Biochemist: The target is a Lon N-terminal domain-containing protein from Salibacter, possibly just one domain of it.

Target: MTKKINDIGLFYLPLVVLPGESTTLHVFEARYKALIKESIDEEKPFGILLPLKMNREYGSLVRVNKITKSYHDGRFDVEIIGEDVFRHVQNIDNNDSLYDNAEIEPVKRERSKINDDLLNAYFEYSVKQLKHDPSYSFSKNMSIYELANKCELTMMEKYKLISTPQAKLQQNILLNHLNIVNALFKQEEALKQKFYLN

Starting 77-residue minibinder: SEEELERLRREADEKFAEIMRGIPELSKDVEDEDELEDRKDAVFEEAQEAGASARQLDEVLMALMDEGHRWAERKRQ

Here is the predicted structure of the unmutated complex.
Amino acid sequence: MTKKINDIGLFYLPLVVLPGESTTLHVFEARYKALIKESIDEEKPFGILLPLKMNREYGSLVRVNKITKSYHDGRFDVEIIGEDVFRHVQNIDNNDSLYDNAEIEPVKRERSKINDDLLNAYFEYSVKQLKHDPSYSFSKNMSIYELANKCELTMMEKYKLISTPQAKLQQNILLNHLNIVNALFKQEEALKQKFYLN
Amino acid sequence: SEEELERLRREADEKFAEIMRGIPELSKDVEDEDELEDRKDAVFEEAQEAGASARQLDEVLMALMDEGHRWAERKRQ
């Protein structure tokens, strides 16, 4: 039975942070300064939700790793790390809080080995476009999110991934992404050869 | 055909540009935050239906967030 978590602060941003992903936030609003301070002081995560109502069913559970820069006017930059994915249950009415708070559920991560189609598509992408030998860093036992973190997904593609918690479907999402990227690369390379031969 | 695909992409890019130009006017005369949220959702859906790329949809989402911030600032004043 999945345990619900109450009292998670919400930061609305055009950002999805996958588990294991790091990124930097520039913090300037008083409410979010308070959220970040509480997260640091209490050593607890907070949630990131997309700003559109239609994309708020799932979000990124993140933690502050460190403050990376402080400005004289009270702004600061902070490094955050994705800890998990959550399902939003409901906002909690709290008139004393500067930021929205929510009840959330952890999303159960299904374990599944990376299937051969996805492995092959990623190896093609890695060798041909990233110029990187994937045999040093790839494991069939890596999580789908670890693999996704190597694939340069857009924000909306990341949202599609976190909002589809079934492992088989997540692999299909990532496979479809890599198939498109690989096909576009082949088309681009074919055009280069056409112009060279002309 | 390649010409047909190129025309369809051009039409989608033109629709995307039209949608983006309309976003700064989206919150005009809106008093209710729920109405603004519904309008933002509708614009995003329109971009999806028009064939916007994943990168274009990211741009639409960021522009809608910026308009929401401008609305909130105007309402505070």

Where is the site?

Structural biologist: Mostly on target loops, around P14, P51 to R56 and T154, plus helical M155 to E157. The binder meets it with helices 2 and 3. All structures and outcomes here are computed, not measured.

Biochemist: The starting design is our template, the running best. Binder D58 rests on target M155 and hydrogen-bonds to the backbone of M155 and M156. Will D58Y let it engage the target more strongly?

Structural biologist: No, less strongly, by prediction, and with no reliable pose. Aspartate suits exposed backbone NH groups near a helix start, and tyrosine probably cannot reproduce that fit.

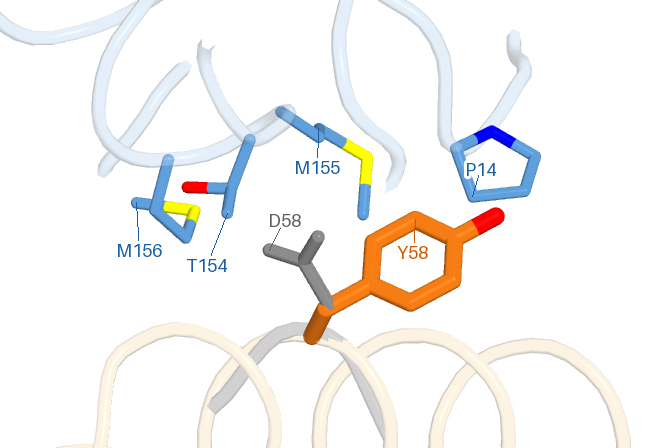
D58Y overlaid on the template's pose near target T154, M155 and M156, with the old side chain gray, the new one orange and target residues blue. In every panel, a dashed line is a polar contact in that particular model; the text follows the consensus of the predictions, so the two can differ.

Biochemist: Binder K40 grazes target P51 and L52, while F44 packs against L52, M54 and M156. In which direction does K40E+F44I push binding?

Structural biologist: Sharply downward in the prediction, with placement uncertain. Isoleucine may underfill the ring's hydrophobic space, but the charge reversal could also matter.

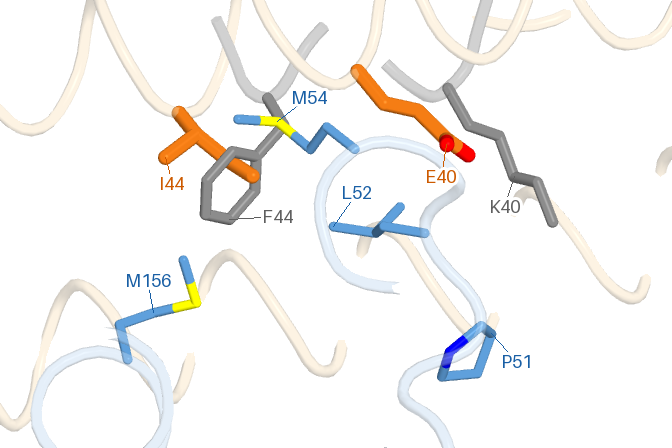
K40E+F44I beside target P51, L52, M54 and M156.

Biochemist: Binder L61 sits against target P14, P51, L52 and M155. Is L61W worth it?

Structural biologist: Probably not; binding is predicted to fall. No dependable pose emerges, but tryptophan may be too bulky for such an enclosed spot.

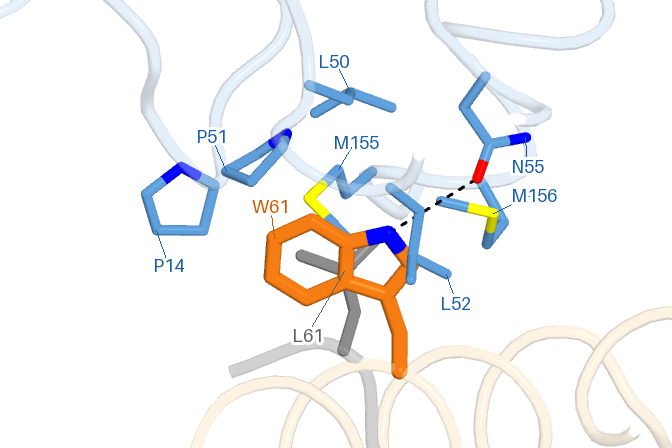
L61W among target P14, P51, L52 and M155.

Biochemist: Binder E37 touches target K53 and forms a salt bridge with R56; D58 holds the backbone at M155 and M156. What is the impact of E37T+D58R?

Structural biologist: Predicted binding strength decreases greatly, and the pose is unresolved. Both carboxylates go, plausibly costing the salt bridge and the backbone bonds, though their shares are inseparable.

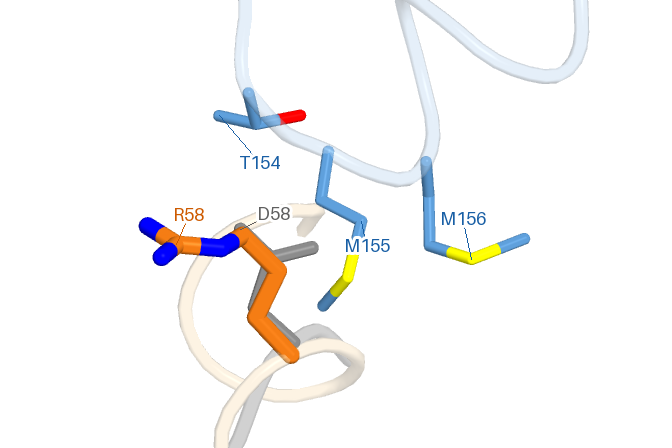
D58R laid onto the template's pose near target T154, M155 and M156.

Biochemist: Binder D34 only brushes target K53. After D34E, how well does it bind?

Structural biologist: About as well as before, by prediction. The longer glutamate forms a salt bridge with K53, perhaps redundant because binder D38 already supplies one. The template keeps D34.

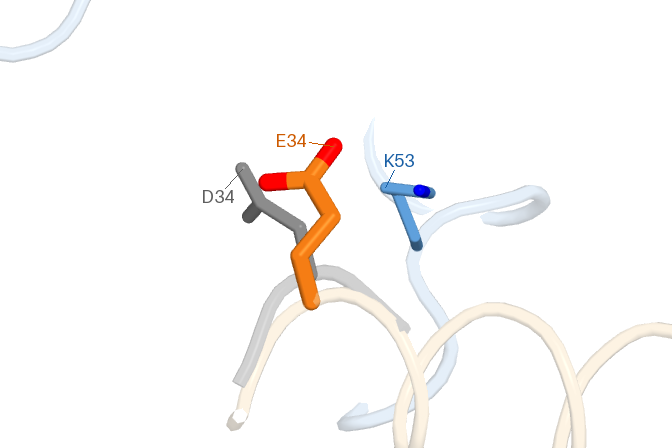
D34E beside target K53.

Biochemist: Binder D41 lies against target K53 and M54, hydrogen-bonding to the M54 backbone, and K40 skims P51 and L52. Is binding worse or better with K40E+D41N?

Structural biologist: Worse, as modelled, with no trustworthy pose. Asparagine may accept that backbone bond less well, although K40E could be responsible too.

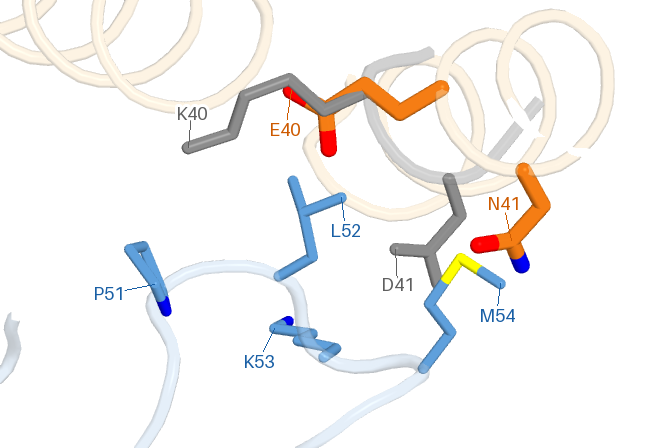
K40E+D41N near target P51, L52, K53 and M54.

Biochemist: Again take binder K40, at the edge of target P51 and L52, and F44, against L52, M54 and M156. Will K40L+F44W strengthen engagement?

Structural biologist: No, weaker binding is expected, and the placement is unclear. Tryptophan might crowd that patch, while leucine gives up lysine's hydrogen-bonding ability. Neither is tested alone.

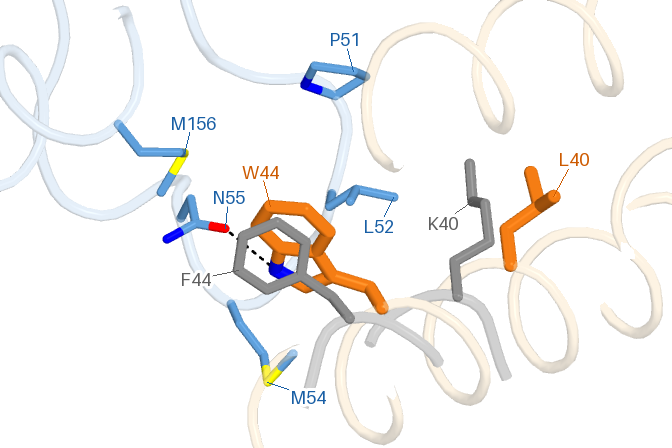
K40L+F44W near target P51, L52, M54 and M156.

Biochemist: Binder D41 bonds to the backbone of target M54, and E45 leans on that same methionine. Which way does D41N+E45D push binding?

Structural biologist: Downward, computationally, without a settled pose. A shorter side chain at 45 may cover M54 less well. Both pairs containing D41N lose ground, which suggests the charge matters without proving it.

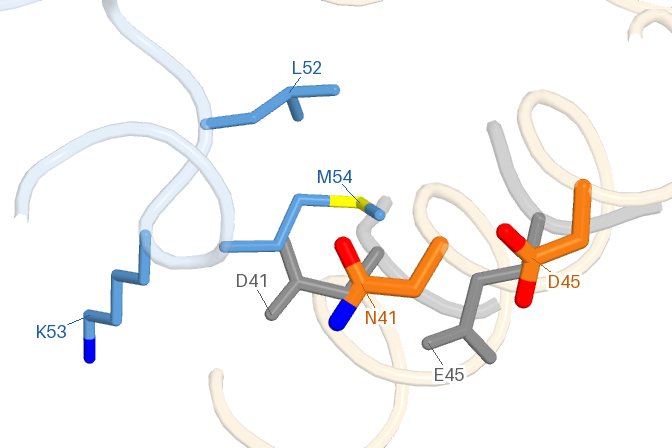
D41N+E45D beside target L52, K53 and M54.

Biochemist: Binder A54 packs against target T154 and E157, and L57 hardly reaches M156. Is A54K+L57E worthwhile?

Structural biologist: Probably not; a drop in binding is predicted. Lysine could in principle pair with E157, but no credible pose shows it. Its length, or a new charge near hydrophobic M156, may be the trouble.

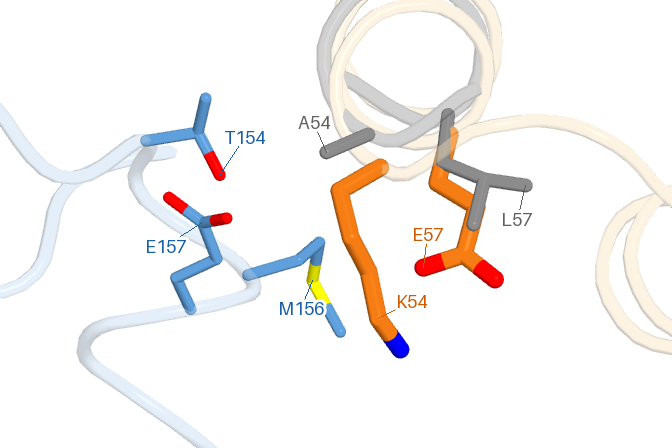
A54K+L57E near target T154, M156 and E157.

Biochemist: Binder D41 and D58 bond to the target backbone, at M54 and at M155 and M156 respectively. What does D41L+D58F do?

Structural biologist: Computed binding strength decreases steeply, leaving the pose undetermined. Neither new side chain can accept those hydrogen bonds, so both anchors are presumably lost.

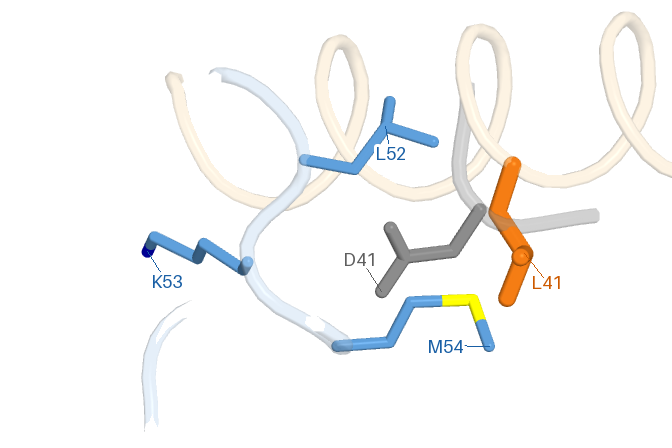
D41L beside target L52, K53 and M54.

Biochemist: Binder M65 rests on target P14 and P51. How well does it bind after M65F?

Structural biologist: Much better than before, by prediction. F65 keeps both prolines and adds target L13. Elsewhere, binder D58 gains contact with T154 and L61 loses M155. A rigid aromatic ring probably fits the proline surface better than flexible methionine. This becomes the template.

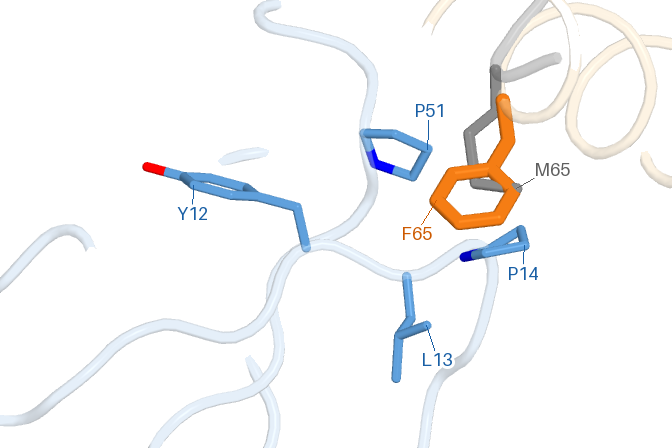
M65F among target Y12, L13, P14 and P51.

Biochemist: Binder A54 touches target T154 and E157, and H69 packs against F28. Worse or better with A54N+H69Q?

Structural biologist: Better, as modelled. N54 keeps its packing and adds a hydrogen bond to E157, while Q69 only grazes F28 and E29. The new bond may help, but this step cannot apportion credit. Both replacements enter the template.

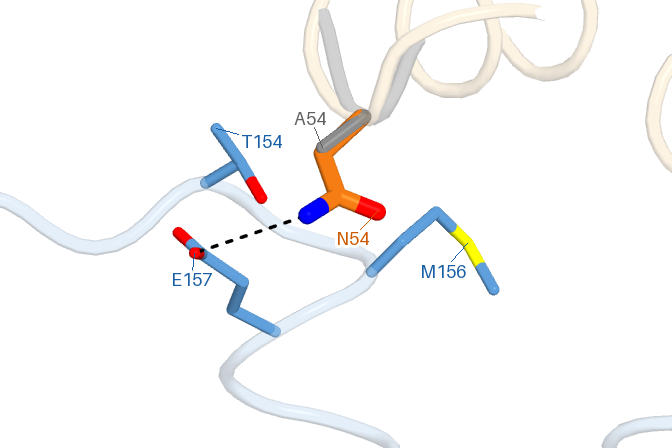
A54N beside target T154, M156 and E157.

Biochemist: Binder D58 now contacts target T154 and M155, retaining its backbone bonds, and F65 covers L13, P14 and P51. Will D58N+F65M make engagement stronger?

Structural biologist: No, it is predicted to be far weaker. N58 loses the backbone bonds and scarcely meets M155, and M65 loses L13. Undoing the earlier gain at 65 likely contributes, so the charge at 58 cannot take all the blame.

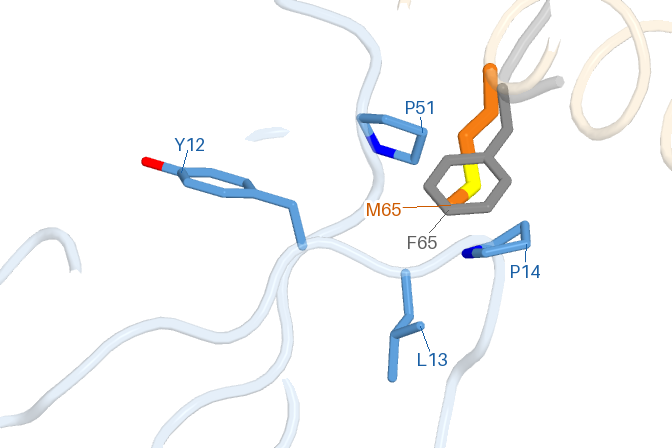
F65M near target Y12, L13, P14 and P51.

Biochemist: Binder R55 makes only glancing contact with target T154. In which direction does R55K move binding?

Structural biologist: Nowhere much; predicted binding stays put. Lysine is just as peripheral and keeps the charge, which probably explains it. R55 stays.

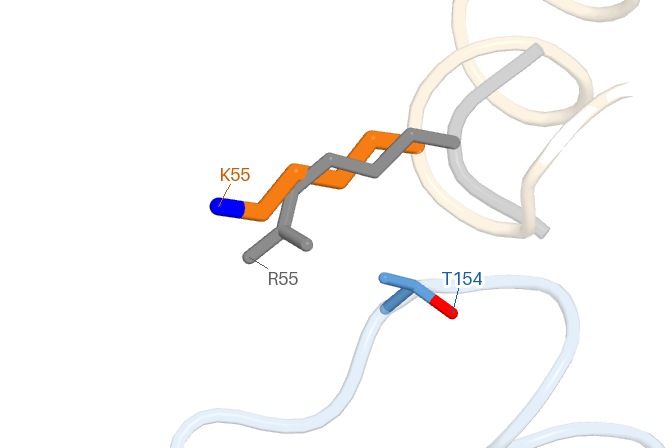
R55K beside target T154.

Biochemist: Binder L64 packs against target L52. Is L64Y worth making?

Structural biologist: Probably not; a large fall in binding is predicted. Y64 still meets L52, but two template hydrogen bonds vanish: binder K40 to the target P51 backbone, and binder N54 to target E157. The larger ring may nudge the binder out of position.

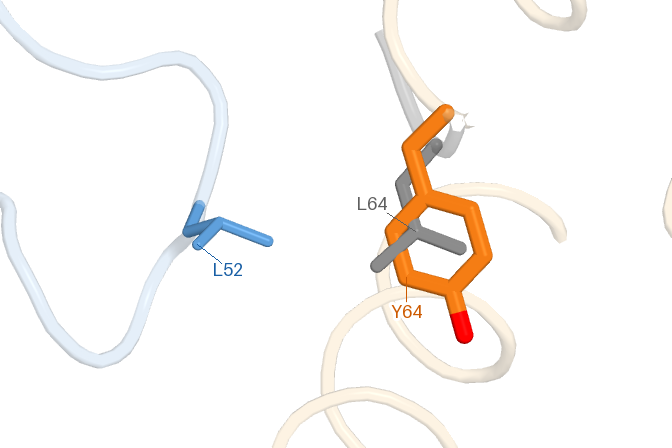
L64Y against target L52.

Biochemist: Which design is best overall?

Structural biologist: The template carrying A54N+M65F+H69Q. Its modelled interface is confident, and its predicted binding is far better than the start's.

Final sequence: SEEELERLRREADEKFAEIMRGIPELSKDVEDEDELEDRKDAVFEEAQEAGASNRQLDEVLMALFDEGQRWAERKRQ

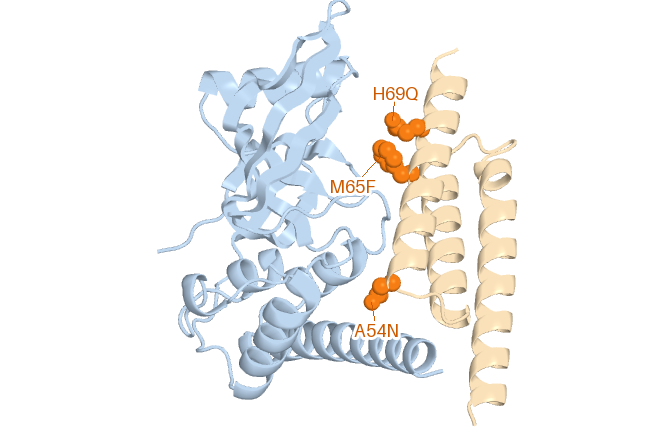
The final complex, with the target pale blue, the binder pale orange and the side chains changed from the start as orange spheres.

Biochemist: So what does this target want from a binder?

Structural biologist: The predictions favor a closely fitted hydrophobic center: binder F44 against target L52, M54 and M156, leucines at 61 and 64 against L52, M62 on P14, and phenylalanine at 65 over L13, P14 and P51.

Around it, they favor keeping binder D41 and D58 bonded to the target backbone, E37 and D38 paired with target R56 and K53, K40 reaching the P51 backbone, and E45 on M54. Asparagine at binder position 54 is favored together with Q69. Conservative replacements at 34 and 55 change little.

They disfavor bulky aromatics at 58, 61 and 64. Replacing K40, D41 or F44 also looks risky, though that evidence comes only from paired replacements.